Biochemist: The target is the UPF0735 ACT domain-containing protein Cphy_3604.

Target sequence: MDDEKYYIVKKKALPEVLLKVVEAKRLLDSERVMTIQEATDAVDISRSSFYKYKDDIFPFHENNRGKTITFMLQMDDIPGLLSMVLNQIAKSNANVLTIHQTIPIGGIASLTLGIEILPQTLELSQMLESIEALDGIHYLKILGRE

Starting minibinder: NNEEEDAKIRVEIRVYLEKDGITIPFPPIIVSKAEFQEVLNEIVDALQRARPPFTIIIRIRYQ

A model of the two together, with the target as the first chain:
Amino acid sequence: MDDEKYYIVKKKALPEVLLKVVEAKRLLDSERVMTIQEATDAVDISRSSFYKYKDDIFPFHENNRGKTITFMLQMDDIPGLLSMVLNQIAKSNANVLTIHQTIPIGGIASLTLGIEILPQTLELSQMLESIEALDGIHYLKILGRE
Amino acid sequence: NNEEEDAKIRVEIRVYLEKDGITIPFPPIIVSKAEFQEVLNEIVDALQRARPPFTIIIRIRYQ
Repeated sequence: MDDEKYYIVKKKALPEVLLKVVEAKRLLDSERVMTIQEATDAVDISRSSFYKYKDDIFPFHENNRGKTITFMLQMDDIPGLLSMVLNQIAKSNANVLTIHQTIPIGGIASLTLGIEILPQTLELSQMLESIEALDGIHYLKILGRE
Repeated sequence: NNEEEDAKIRVEIRVYLEKDGITIPFPPIIVSKAEFQEVLNEIVDALQRARPPFTIIIRIRYQ
């Protein structure tokens, strides 16, 4: 099947290198001034391993603060596409909390979406895959939780 | 029981437009959970036709 499906996996089931990539990303996103080399050194991985996995693994937040996911989309600036994205989120039983769109540039709209994950929310990986599969979606990146 | 709980849910939609450094707030739109997705889609479709930068904040209220 398609290599771009998403899965939710407990930390103990993951190779340590993937967990270290997640921690390096967290260090880079902190308010500390830090280079990629400093972050990868801090968690004891190579830069090549970091780049290999950085866009393919994300924390899933199960603590008291981990029920909201923020992600960014870059998509064609065409009528009806955002509504199709919102419909996929609704079909997955997740709640949209925030939508932010900047001025489209070169026919590409950048959106940041905040969604709430509920106990009845279907598989998050399936939701994201369905969104990425829409014609006109060029890029999807999970930014974090709130 | 789930239908009764859903009937108590109201959803507040707040729309903010950004134009030339000015934030223009629209009056809040309060809808039932059943109406929410259709109303939200209508709002975003209208906003995309006008193509302003915008922010939508959605809050779920239990009544």

Structural biologist: Nothing here is measured; all structures and effects on binding are a model's predictions.

Biochemist: How do Q37F, Q48R and F54Y together alter the way the binder recognises the target?

Structural biologist: Predicted recognition improves greatly, making this variant the reference. On the binder's second helix, Q37 touches target A90, whereas F37 also reaches L86 and V96, suitably nonpolar partners for a ring. Binder R48 keeps the glutamine's contact with target L82 and adds hydrogen bonds to Q101 and the backbone of D76 and I78. In a binder loop, Y54 gives up the phenylalanine's contacts with target I99 and Q101 and merely grazes I103. The pose shifts, so binder I56 pairs its backbone with target Q101 instead of I99. No single mutation can take the credit.

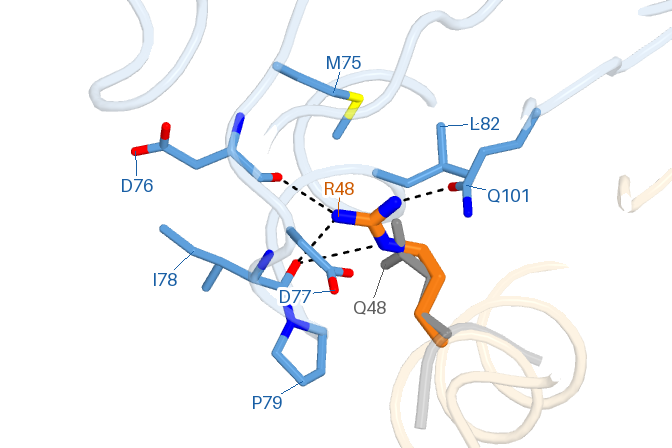
Q48R beside target D76, I78, L82 and Q101, with the old side chain gray, the new one orange and target residues blue. These views use one predicted model apiece and draw its polar contacts as dashes; some don't hold up in repeat predictions, and the text doesn't count them.

Biochemist: Evaluate F37A, I56V and Y62E against that reference.

Structural biologist: The variant is predicted to underperform it badly. No reliable bound arrangement emerges, so I can only reason from the old contacts. Binder F37 covers target L86, A90 and V96, while Y62, on the binder's fourth strand, lies against target N95 and L97. Removing both rings plausibly costs too much packing, though shortening I56 may contribute.

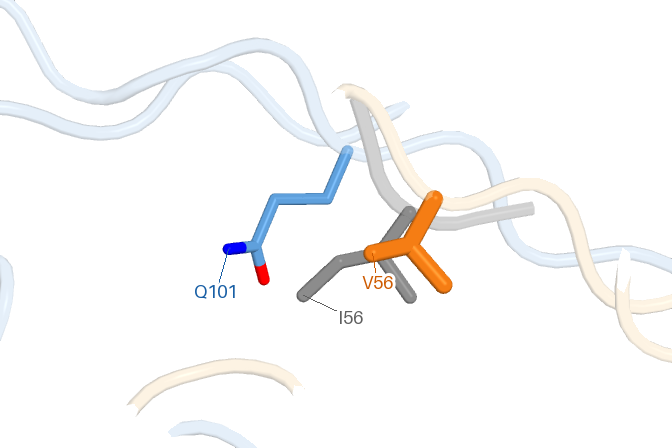
I56V beside target Q101.

Biochemist: Is binding better after I60V, or not?

Structural biologist: Better, yes, in the prediction, and this becomes the reference. Either residue, on the binder's fourth strand, touches target V96 and L97 and pairs its backbone with L97. The gains appear on the helix, where binder F36 now meets target V96 and binder F37 reaches target I89. Perhaps the smaller valine lets the helix settle closer.

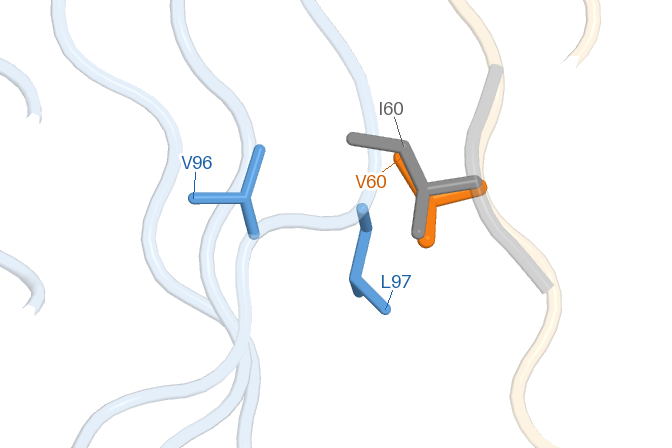
I60V beside target V96 and L97.

Biochemist: What is the expected affinity change for F36L, I56R and V60I?

Structural biologist: A large predicted decrease, with no trustworthy placement of the binder. The variant undoes the helpful valine, removes the binder ring touching target V96, and puts a charge on the strand beside target Q101. Without new contacts to inspect, I can't divide the blame.

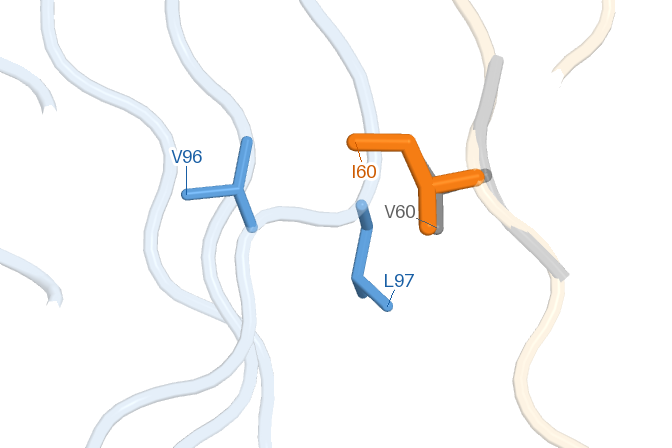
V60I beside target V96 and L97.

Biochemist: How would you describe the impact of F26L on binding?

Structural biologist: Most likely negligible, by the prediction, so the reference stays. Neither side chain at this binder loop position makes lasting contact with the target, which probably explains the tolerance.

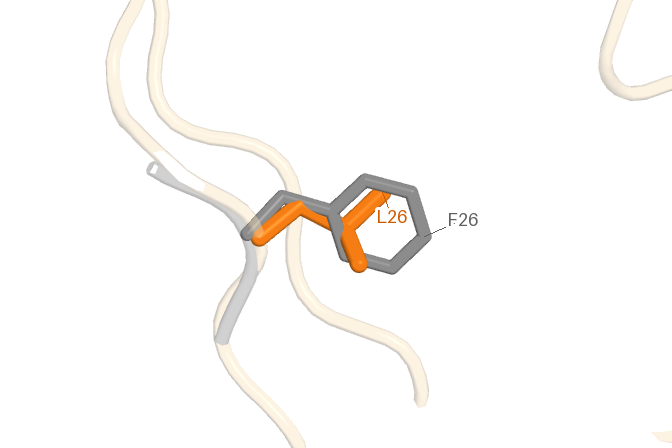
F26L, with no target residue near enough to draw.

Biochemist: How do Y16F, A34L and R59E alter recognition?

Structural biologist: Predicted recognition is essentially unchanged, and none is kept. Binder positions 16, on the first strand, and 34, on the second helix, have no consistent target contact before or after. Position 59, on the fourth strand, only brushes target L97 and T98 with either charge.

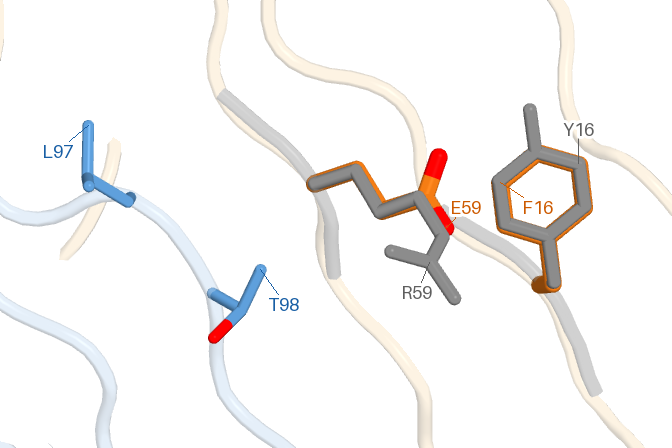
R59E and Y16F, with target L97 and T98.

Biochemist: Evaluate K33L, F37L and R48E against the reference.

Structural biologist: This variant is expected to underperform it by a wide margin. Along the binder helix, L33 cannot make the lysine's hydrogen bond to target N95, and L37 keeps target A90 but loses I89 and V96. Binder E48 exchanges the arginine's network for a hydrogen bond to the backbone of target G80. Glutamate cannot donate to backbone carbonyls and may be repelled by target D77, although its effect isn't isolated here.

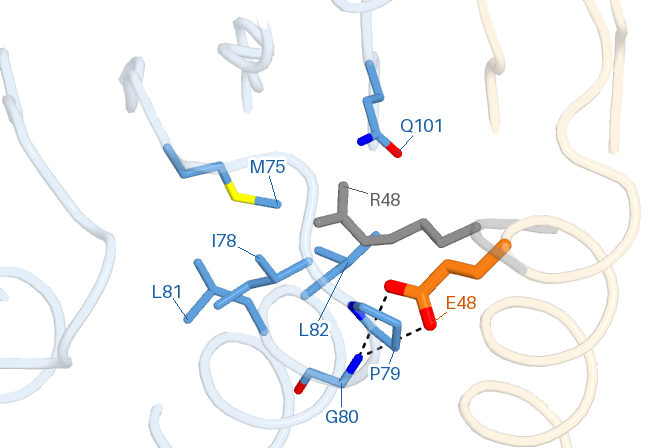
R48E beside target I78, G80, L82 and Q101.

Biochemist: Is binding better after F37Q alone, or not?

Structural biologist: Not better; predicted binding is about unchanged, and F37 stays. The glutamine retains only target A90, and binder K33 loses its bond to target N95, while binder N41 gains a backbone hydrogen bond with target S83. Despite its broader contacts, the ring seems dispensable in this background.

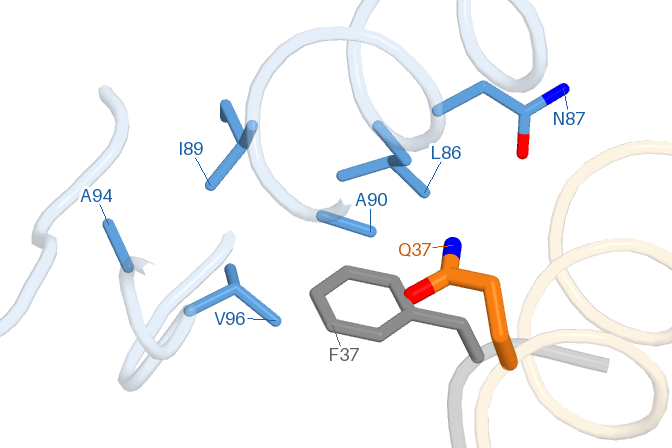
F37Q beside target I89, A90 and V96.

Biochemist: What affinity change is expected for I56R?

Structural biologist: None to speak of is predicted, so it isn't adopted. The backbone pairing with target Q101 survives, and the arginine adds a hydrogen bond to that residue. Binder R48 trades its bonds to the target backbone for a salt bridge with D77 and contact with I78 and P79. So I56R alone doesn't explain the earlier loss alongside F36L and V60I.

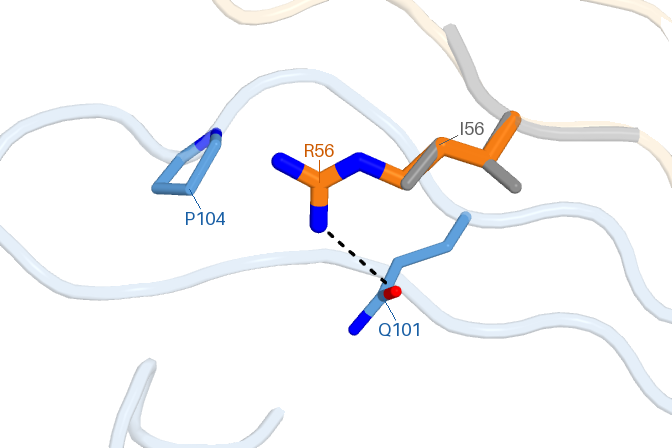
I56R beside target Q101 and P104.

Biochemist: How would you describe the impact of D45P, I56M and I57V?

Structural biologist: Negative, most likely, according to the model. On the binder strand, M56 still pairs with target Q101 and V57 still touches target H100. On the helix, P45 loses the aspartate's hydrogen bond to target S83, and neighbouring binder V44 loses target L86. Proline tends to distort helices, making it my suspect, though an unproven one.

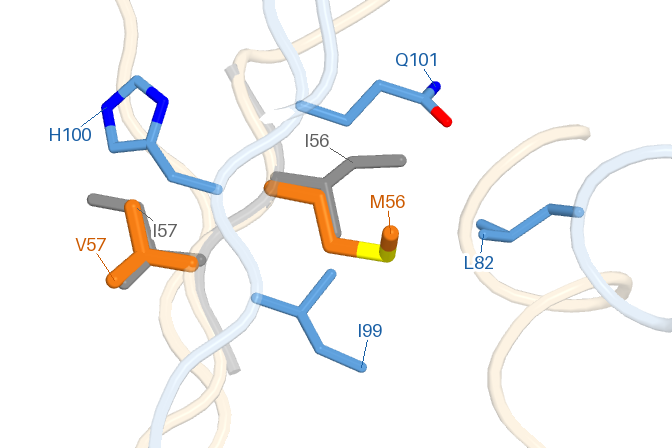
I56M and I57V beside target I99, H100 and Q101.

Biochemist: How does Y62S alter recognition?

Structural biologist: Modelled recognition worsens. The binder's tyrosine lies across target N95, V96 and L97 and hydrogen-bonds to the V96 backbone, whereas serine makes no persistent contact. Binder K33 also loses its bond to target N95. Serine has a hydroxyl too, but apparently lacks the reach and surface to cover this part of the target strand.

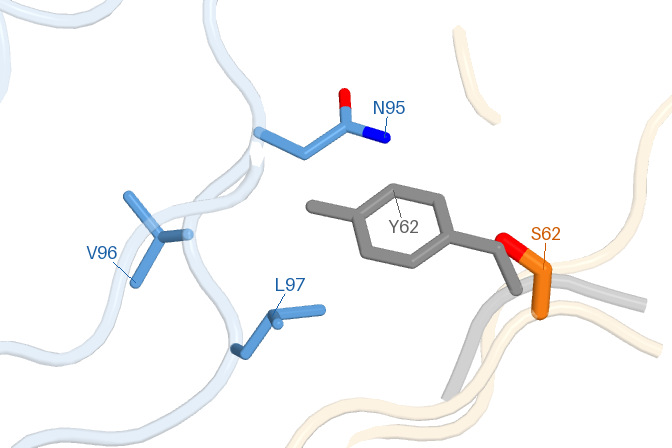
Y62S beside target N95, V96 and L97.

Biochemist: Evaluate F37I against the reference.

Structural biologist: It probably matches the reference in predicted binding and doesn't replace it. Isoleucine touches target L86 and A90 instead of I89, A90 and V96. Phenylalanine, glutamine and isoleucine all reach A90 and fare similarly, suggesting a permissive position.

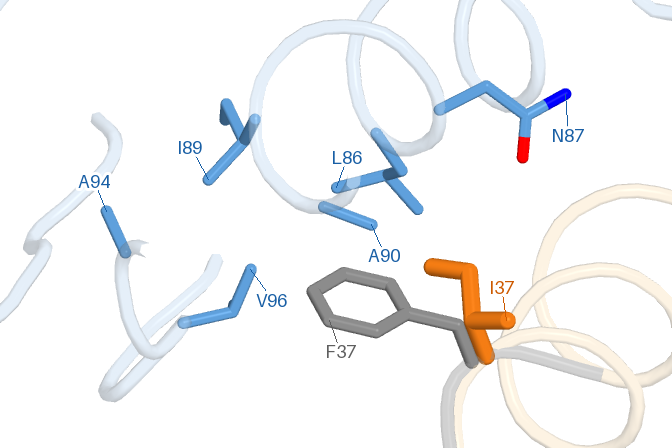
F37I beside target L86, I89, A90 and V96.

Biochemist: Is binding better after K33D, D45L and Y62F, or not?

Structural biologist: No, it's predicted to be far worse. Binder D33 loses the hydrogen bond to target N95, and binder L45 swaps the bond to target S83 for contact with P79. Binder F62 still rests on target N95 and L97, but has no hydroxyl for the V96 backbone. The combined loss of polar contacts is a plausible cause.

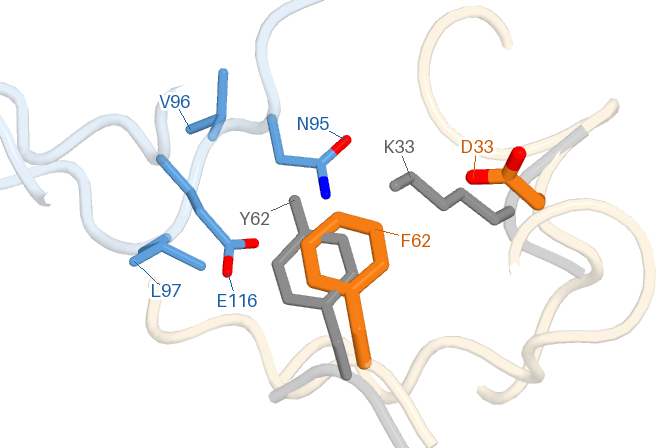
Y62F and K33D near target N95, V96, L97 and E116, with the old binder overlaid on the new pose.

Biochemist: What is the expected affinity change for N41Y, D45Y and R51Y?

Structural biologist: A large computed decrease. Binder Y41 leans against target L82 and S83 but lacks the asparagine's hydrogen bond to N87. Binder Y45 loses the bond to target S83, and Y51, in the loop after the helix, loses the salt bridge and backbone bond to target D77. Together, these bulky rings seem poor substitutes for well-matched polar groups.

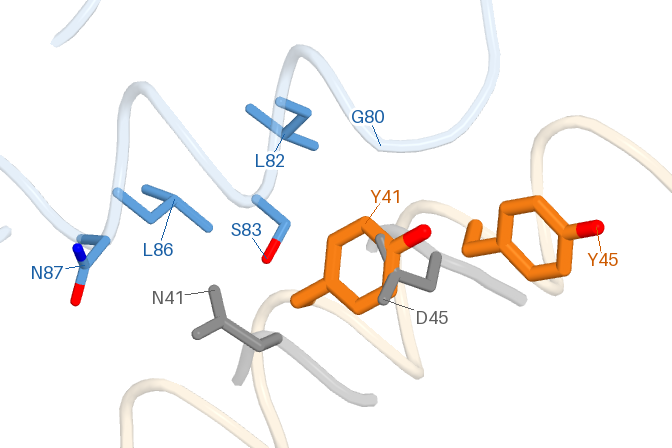
N41Y and D45Y near target L82, S83 and N87.

Biochemist: How would you describe the impact of K33L, R48Q and V60I?

Structural biologist: Most likely negative, on the prediction. Binder L33 loses target N95, while binder Q48 keeps target L82 and Q101 but misses the D76 and I78 backbone. Binder I60 holds its own contacts, yet F36 and F37 lose those that arrived with valine. That reversal alone could explain the decline, so the other mutations' costs remain uncertain.

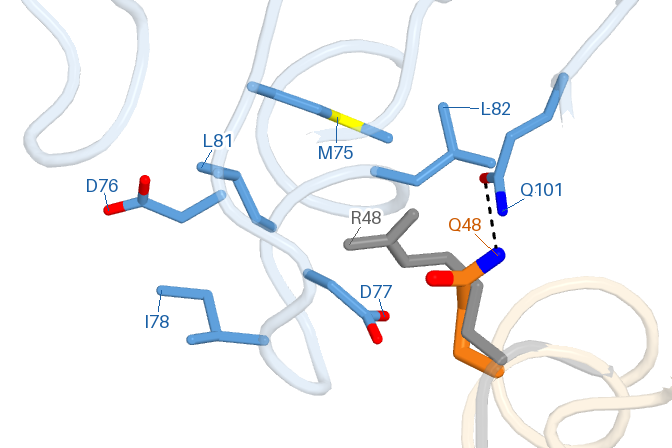
R48Q beside target D76, I78, L82 and Q101.

Biochemist: How do L40A, R51E and I56V alter recognition?

Structural biologist: Predicted recognition worsens sharply. On the binder helix, L40 nestles against target L86 and I99, whereas alanine hardly reaches L86. Binder E51 loses target D77, as expected of like charges, while binder V56 preserves the backbone pairing with target Q101. Lost packing and reversed charge may both contribute.

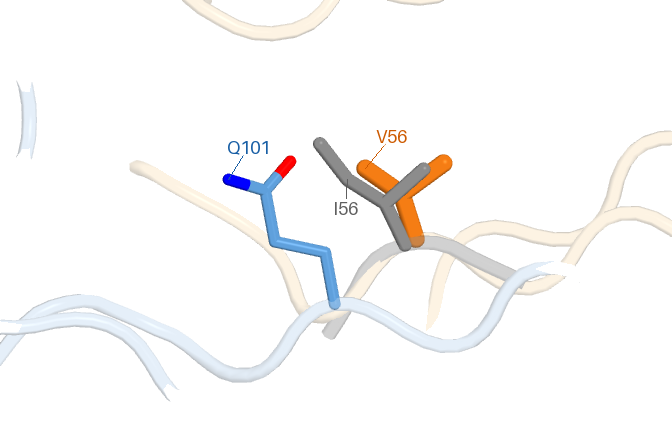
I56V beside target Q101.

Biochemist: Which design comes out best overall?

Structural biologist: The one carrying Q37F, Q48R, F54Y and I60V. It is predicted to bind far better than the start, with a confidently modelled interface.

Final sequence: NNEEEDAKIRVEIRVYLEKDGITIPFPPIIVSKAEFFEVLNEIVDALRRARPPYTIIIRVRYQ

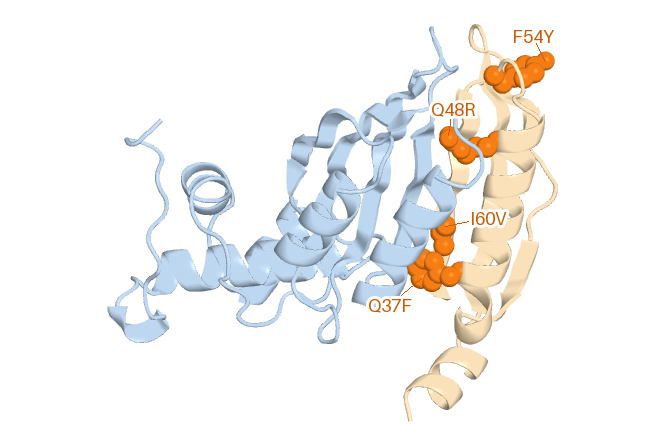
The final complex, with the target pale blue, the binder pale orange and side chains that differ from the start as orange spheres.

Biochemist: What does this target want from a binder?

Structural biologist: The predictions favor a binder strand whose positions 56, 58 and 60 pair backbones with target Q101, I99 and L97. The clearest side-chain preferences, from single mutations, are valine over isoleucine at 60 and tyrosine over serine at 62.

Beside that strand, they favor a helix presenting nonpolar F36, L40 and V44 to target V96, I99, L86 and L82. Around this patch, binder K33, N41 and D45 hydrogen-bond to target N95, N87 and S83, while the positive binder residues R48 and R51 engage the target's acidic D76 and D77 region. These preferences are less certain, resting on contacts and combined mutations.

Binder positions 16, 26, 34 and 59 tolerate the changes tried, 37 accepts glutamine or isoleucine, and 56 accepts arginine. The predictions argue against combinations that strip away the polar contacts, shrink the nonpolar patch, put proline in the helix, or place negative charge at binder 48 or 51.